# Designing a nanobody against a DUF3630 domain-containing protein

Target, a DUF3630 domain-containing protein (possibly a single domain of it): MTQYQFDNRHNVIIITPSEMPNDDDFELWAHLFLHSSEIKIGEFEAGADRHQMRFNYEQQGFNLNFEHYSNSVWINGEGQEANHLLAALTHYFLTQMQQ

Starting design, a 121-residue nanobody (VHH): QVQLVESGGGLVQAGGSLRLSCAASGFTFSRSAMHWYRQAPGKEREWVAAIILISDSTHYADSVKGRFTISRDNAKNTVYLQMNSLKPEDTAVYYCNVRDFANIDSLESYWGQGTQVTVSA

Backbone model:
């Protein structure tokens, strides 16, 4: 079961997939992970060791990030208004998507 | 039962074109990613191209960018690889591979039997 932890010290949501997607599967995983009525998926950017999928929640921008070397997945907000929504977004994941 | 059937391989002269097909069944096509790999004799299997079917996002190996195009036909549950400006170095068995998350926590991967592409000088 995928787990979620809001880290208010760094303003990120730490995501621990039960099975970590490989680098070449992250884009598919991210689309399926973020698929919901309250989230509008934006652009995907692939880097050498880090990938990023942009999305909107409650009219604010966020990034879903994957780093291959450390096998890390986290969400950050794009600005202070988005940061204020991270706790609500964490709750949304825990209640609507963990089913 | 997932099934992948490649077709469209053959012998072609350098500079020519071929279109490979991968017909798929037994999974939710729109929730998957389809990949092409190739393997030349005596070499490791190498990745060639991918399409993320939920988003139509496409990706290519540097060695084929600008020459190969991956596309799909949802009505036929089929993915295509259009190969232009073929070189002898493209000679290989080409494999279709599907990546399908049965749920977000479980990745499944299936391979076809492959189709031979031979490019003569």
């Amino acid at each position: 079961m995928t787990q979620y932890q809001f880290d208010n010290r760094h303003n990120v949501i730490i995501i621990t997939p039960s099975e970590m997607p490989n680098d070449d599967d992250f884009e598919l995983w991210a689309h399926l992970f973020l698929h919901s009525s309250e989230i509008k998926i934006g652009e995907f950017e692939a880097g050498a060791d880090r990938h990023q999928m942009r999305f909107n929640y409650e009219q604010q921008g966020f990034n879903l990030n994957f780093e291959h070397y450390s096998n890390s997945v986290w969400i950050n907000g794009e600005g202070q208004e988005a940061n204020h929504l991270l706790a609500a977004l964490t709750h949304y994941f825990l209640t609507q998507m963990q089913q | 039962q997932v099934q992948l059937v490649e077709s469209g391989g053959g012998l072609v002269q350098a500079g020519g074109s071929l279109r490979l097909s991968c017909a798929a069944s037994g999974f939710t096509f729109s929730r998957s990613a389809m990949h092409w790999y190739r393997q030349a004799p005596g070499k490791e299997r190498e990745w060639v191209a991918a399409i993320i079917l939920i988003s139509d996002s496409t990706h290519y190996a540097d060695s084929v960018k600008g020459r190969f195009t991956i596309s799909r036909d949802n009505a036929k549950n089929t993915v295509y690889l259009q190969m232009n400006s073929l070189k002898p170095e493209d000679t290989a068995v080409y494999y279709c591979n599907v990546r399908d998350f049965a749920n977000i926590d479980s990745l499944e991967s299936y391979w076809g039997q492959g189709t031979q592409v031979t490019v003569s000088a």

The site centred on target helical residues D25, E27, L28, W29, H31, L32 and F33, flanked by loop residues S18, E19, P21, N22 and H35. It thus offered both acidic side chains and a hydrophobic patch. Nanobody residues are numbered sequentially along the chain, and target residues are marked as such.

All structures and effects on binding were computed, not measured. Each design was made from the baseline, the best design so far, and ranked against it.

## 1. R31M/S32V

This CDR1 pair ranked lower than the starting design. R31 had rested against target L32, while S32 only grazed target L28. Both replacements added hydrophobic character beside leucines, yet no reliable binding pose emerged, so the cause remained unclear.

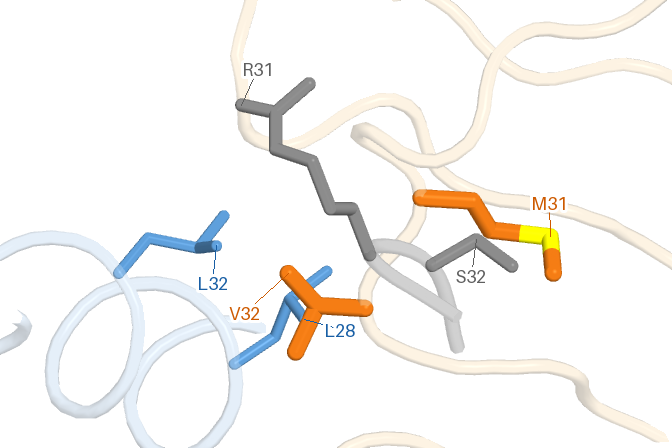
R31M/S32V overlaid on the baseline pose near target L28 and L32, with old side chains gray, new ones orange and target residues blue. In every panel, a dashed line is a polar contact in that particular model; the text counts only contacts that most of the models share.

## 2. R31M/I54L

Combining R31M with I54L also ranked lower. In CDR2, I54 had lain against target H31. Leucine has the same size but branches differently, which may matter in a close fit. The complex was too uncertain to show which replacement was responsible.

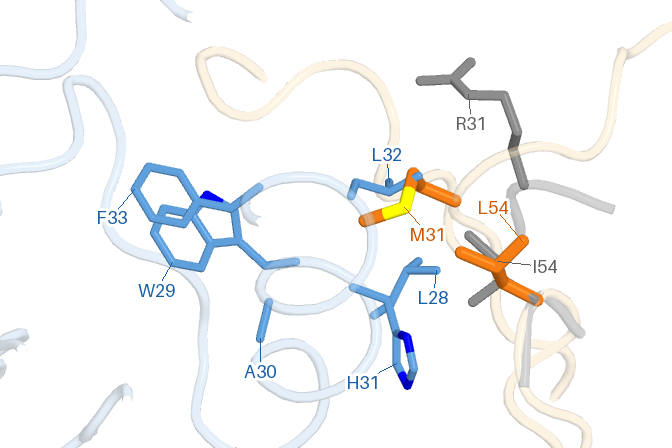
R31M/I54L overlaid on the baseline pose near target H31 and L32.

## 3. R99Y/I104W

A lower rank followed these CDR3 replacements. R99 had formed a salt bridge with target D25. I104 had nestled against target W29, L32 and F33, its backbone hydrogen-bonding to W29. Tyrosine removed the positive charge and tryptophan added considerable bulk; either could explain why the nanobody was no longer placed with confidence.

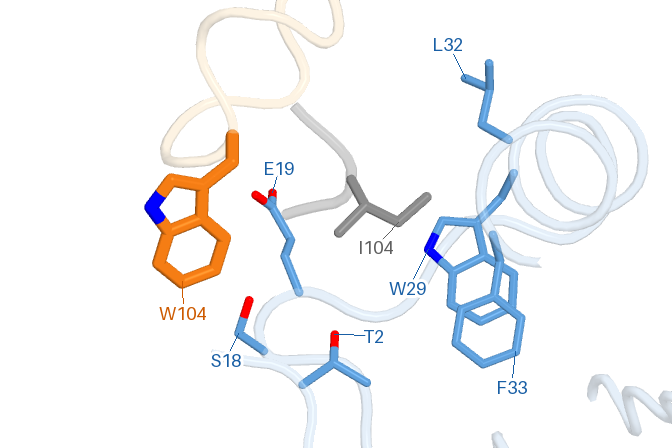
I104W overlaid on the baseline pose beside target W29, L32 and F33.

## 4. R31K/I104F/L107F

The design ranked below the baseline. Lysine preserved the charge at position 31, while rigid rings replaced I104 on the hydrophobic patch and L107 against target D25. Crowding was plausible, but there was no dependable pose in which to check it.

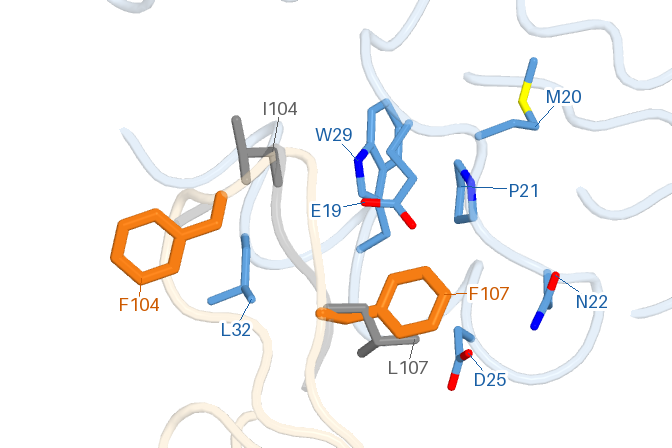
I104F/L107F overlaid on the baseline pose near target D25, W29 and L32.

## 5. I54W/S55D/S106H

These replacements lowered the ranking. I54 and S55 had both leaned on target H31, and S106 had brushed target E19. Extra bulk or a new negative charge may have disturbed the fit around the histidine, though the binding mode was unresolved.

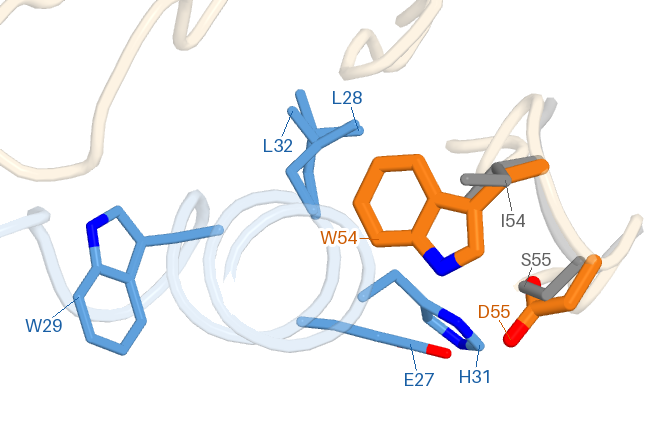
I54W/S55D overlaid on the baseline pose near target E27 and H31.

## 6. I52F/S57K/D105G

This combination ranked lower. I52 had covered target E27 and L28, S57 had hydrogen-bonded to target E27, and D105 to target T2 and S18. Lysine might have paired with the glutamate, but it came with a larger residue at 52 and the loss of the side chain at 105. No convincing complex resulted.

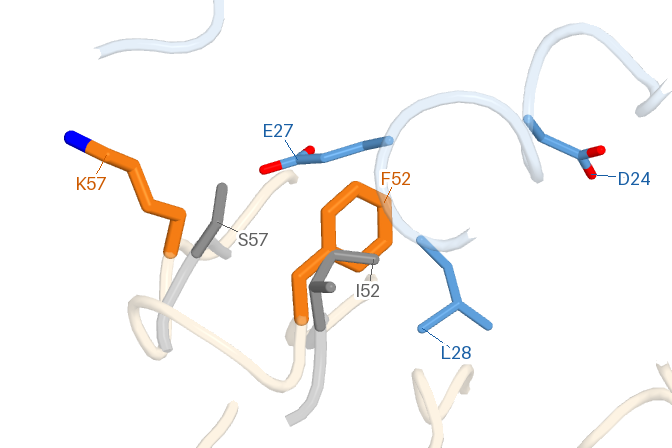
I52F/S57K overlaid on the baseline pose beside target E27 and L28.

## 7. S55A/I104L

The pair ranked higher and became the baseline. A55 kept the contact with target H31 without serine's hydroxyl. L104 stayed against target L32 and F33, although the packing and backbone hydrogen bond with target W29 were lost. Nearby, F101 added target P21 to its contacts. Modest reshaping may have improved the hydrophobic fit, but neither replacement could be credited alone.

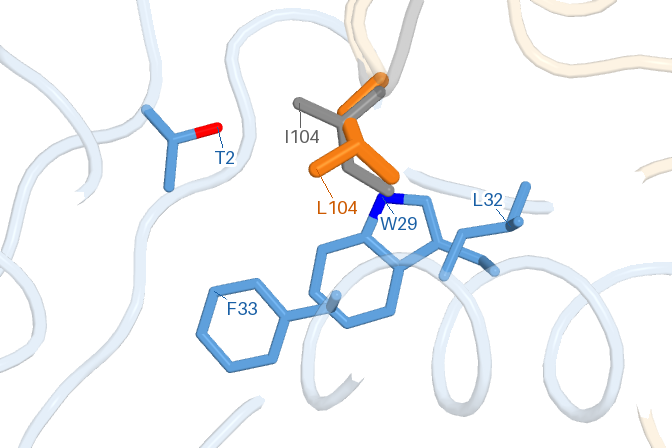
I104L beside target W29, L32 and F33.

## 8. R99M/S106F

The result ranked far lower. Methionine is long and flexible like arginine, but cannot form a salt bridge with target D25. Phenylalanine put a large nonpolar ring where serine had skimmed target E19. Both seemed poorly matched to acidic neighbours, and the predicted placement was unreliable.

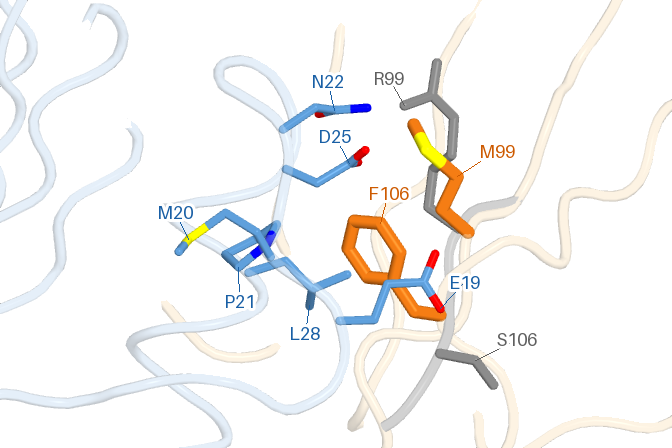
R99M/S106F overlaid on the baseline pose near target E19 and D25.

## 9. S57A/R99W

Here too the design ranked far below the baseline. Alanine removed the hydroxyl that had bonded to target E27, and tryptophan removed the charge facing target D25. Giving up both polar interactions may explain why no well-defined pose was found.

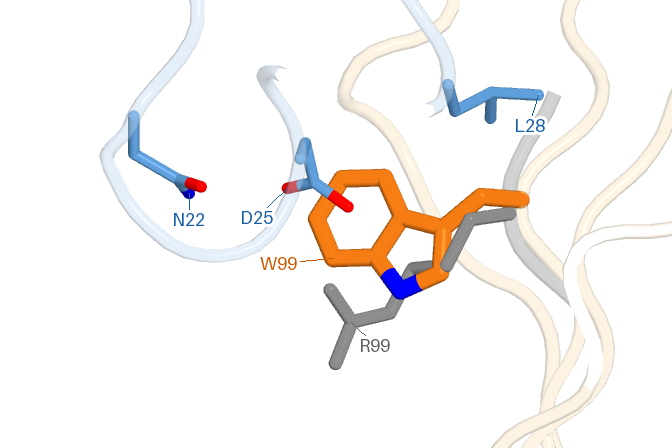
R99W overlaid on the baseline pose near target N22, D25 and L28.

## 10. I52V/D100N/F101V

With these replacements, the rank fell far lower. F101 had spread across target P21, D25, L28, W29 and L32, whereas D100 had scarcely reached target L28. Valines at 52 and 101 offered less surface for covering the helix, a plausible cause, although the new pose was uncertain.

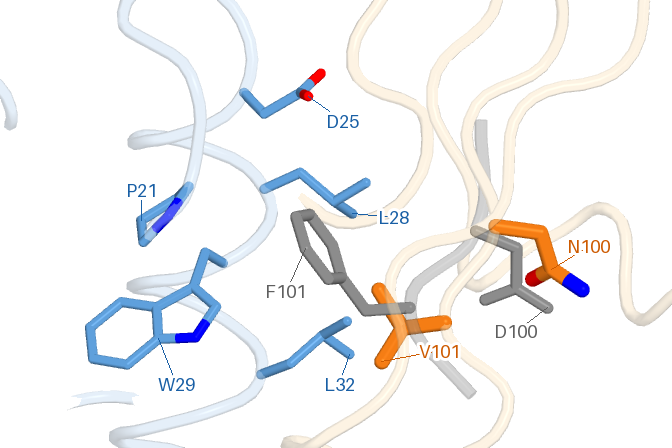
D100N/F101V near target P21, D25, L28, W29 and L32.

## 11. S30D/S57E/F101Y

This design ranked higher, and all its replacements were carried forward. Y101 retained the ring contacts with target D25, L28, W29 and L32, though not P21, and L104 now packed against target W29. Position 30 had no stable contact before or after.

E57 exchanged a hydrogen bond to target E27 for a nearby like charge, normally a penalty. Better seating of CDR3 may have outweighed it; the result did not show that glutamate itself helped.

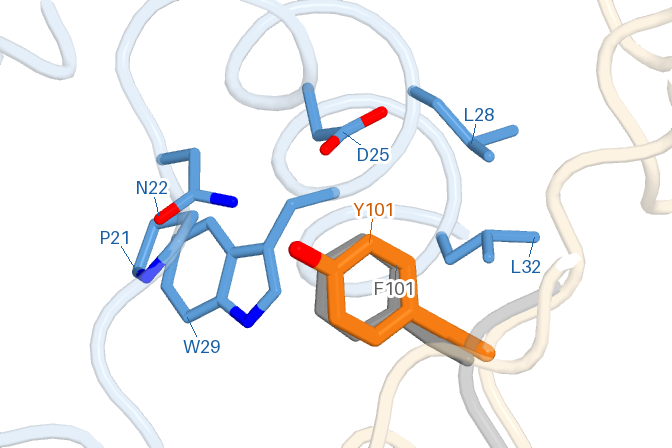
F101Y among target D25, L28, W29 and L32.

## 12. H59N/R99L/Y101D

The new combination ranked far lower. H59 had both packed against and hydrogen-bonded to target E27, which the shorter asparagine might not reach. Leucine removed the salt bridge to target D25, and aspartate put a negative charge where a ring had covered the hydrophobic patch. Any of these could have contributed to the lack of a credible pose.

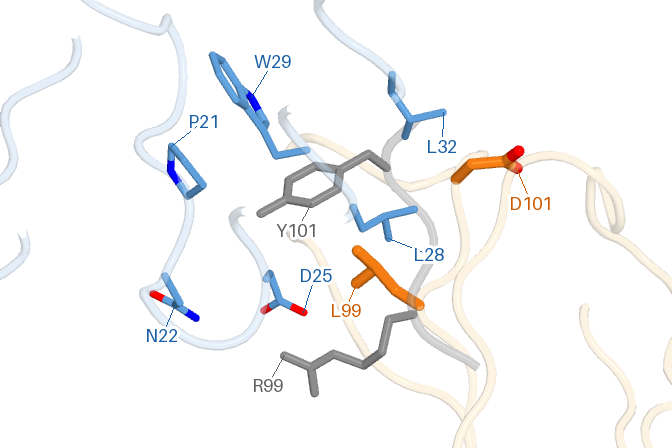
R99L/Y101D overlaid on the baseline pose near target D25, L28 and W29.

## 13. D56G/D100N

A higher rank made this pair part of the baseline. Neither position touched the target consistently before or after, and Y101 lost its contact with target D25, so the contacts did not explain the gain. Removing negative charge near an acidic site, or changing loop flexibility, may have helped. The result also made D100N a less likely culprit in design 10.

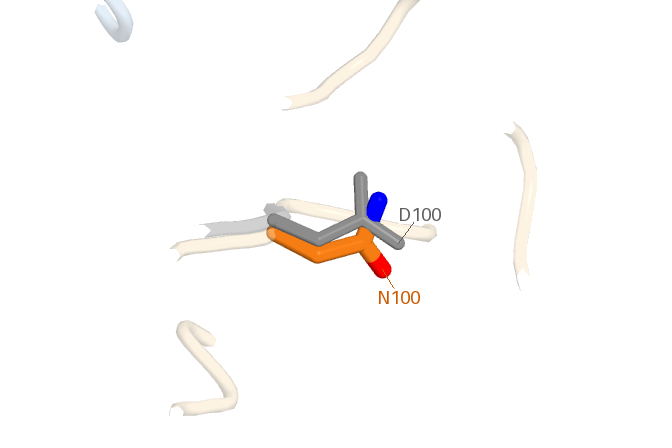
D100N, with no target residue close enough to be drawn.

## 14. A55S/E57S/L104I

Restoring these starting residues ranked lower. S55 still met target H31, and I104 still covered target W29, L32 and F33. Where E57 had only skirted target E27 and H31, S57 regained its hydrogen bond to E27, and D105 bonded to target T2. However, I54 lost its packing against target L32 and H35, suggesting that this packing was worth more than the recovered hydrogen bonds.

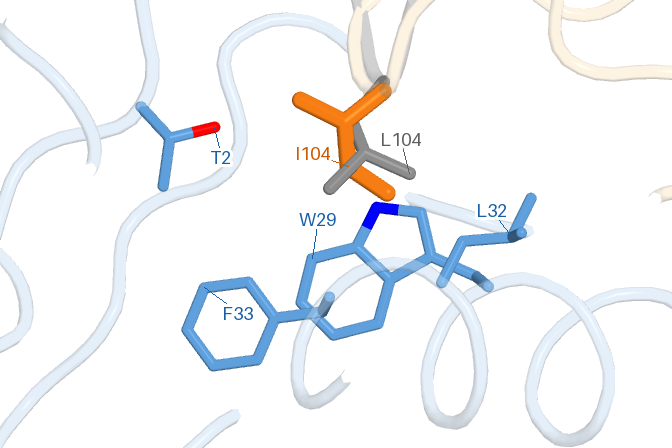
L104I beside target W29, L32 and F33.

## 15. L53I/N103S/S109N

These replacements ranked higher and were kept. None of these positions made lasting contact with the target in either design, and I54 ceased to pack against target H31. The contacts offered no explanation, though an indirect effect on loop shape was possible.

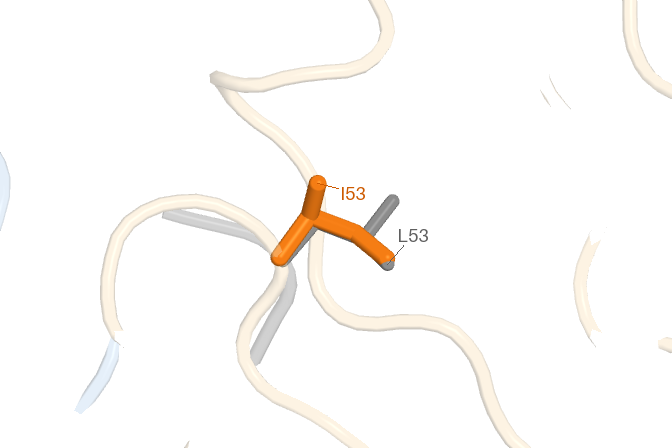
L53I, with no target residue near enough to be shown.

## 16. S32Y/I52V/R99K

The design ranked far lower. Tyrosine added bulk where S32 had just reached target L28, and valine shortened a side chain that had lain across target E27, L28 and H31. Lysine kept the charge facing target D25, but lacks arginine's reach and forked hydrogen-bonding group. With the pose in doubt, these effects could not be separated.

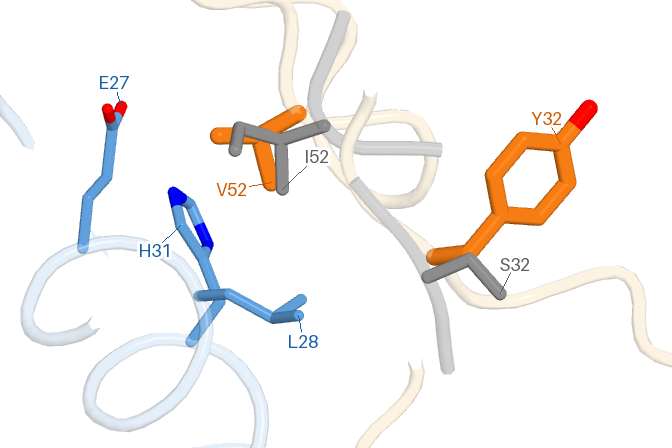
S32Y/I52V overlaid on the baseline pose beside target E27, L28 and H31.

## What this target wants from a binder

Design 15 was the best overall, ranking far higher than the start, with a confidently predicted interface. It carried S30D/L53I/S55A/D56G/S57E/D100N/F101Y/N103S/I104L/S109N.

Final sequence: QVQLVESGGGLVQAGGSLRLSCAASGFTFDRSAMHWYRQAPGKEREWVAAIIIIAGETHYADSVKGRFTISRDNAKNTVYLQMNSLKPEDTAVYYCNVRNYASLDSLENYWGQGTQVTVSA

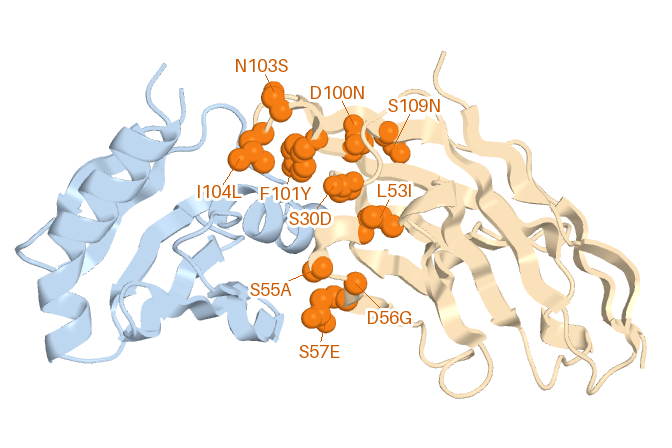
The final complex, with the target pale blue, the nanobody pale orange and side chains that differ from the start as orange spheres.

The predictions favored close hydrophobic coverage of the target helix. An aromatic ring at 101 covered target L28, W29 and L32, and an aliphatic residue at 104, leucine in the best design, covered target W29, L32 and F33. Around them, I52 met target E27, L28 and H31, I54 met target L32 and H35, and the small A55 met target H31. R31 and A33 rested on target L32 and L28, respectively.

At the acidic edge, the predictions favored R99 bridging to target D25, with L107 packed against the same residue, and H59 hydrogen-bonding to target E27. The hydrogen bond from position 57 appeared dispensable.

The changes to avoid, on this evidence, were replacing R31, I52 or R99, putting large rings at 54 or 104, and shrinking or charging position 101. Each appeared only in lower-ranked designs, but always alongside other replacements, so its individual effect on predicted binding remained an inference.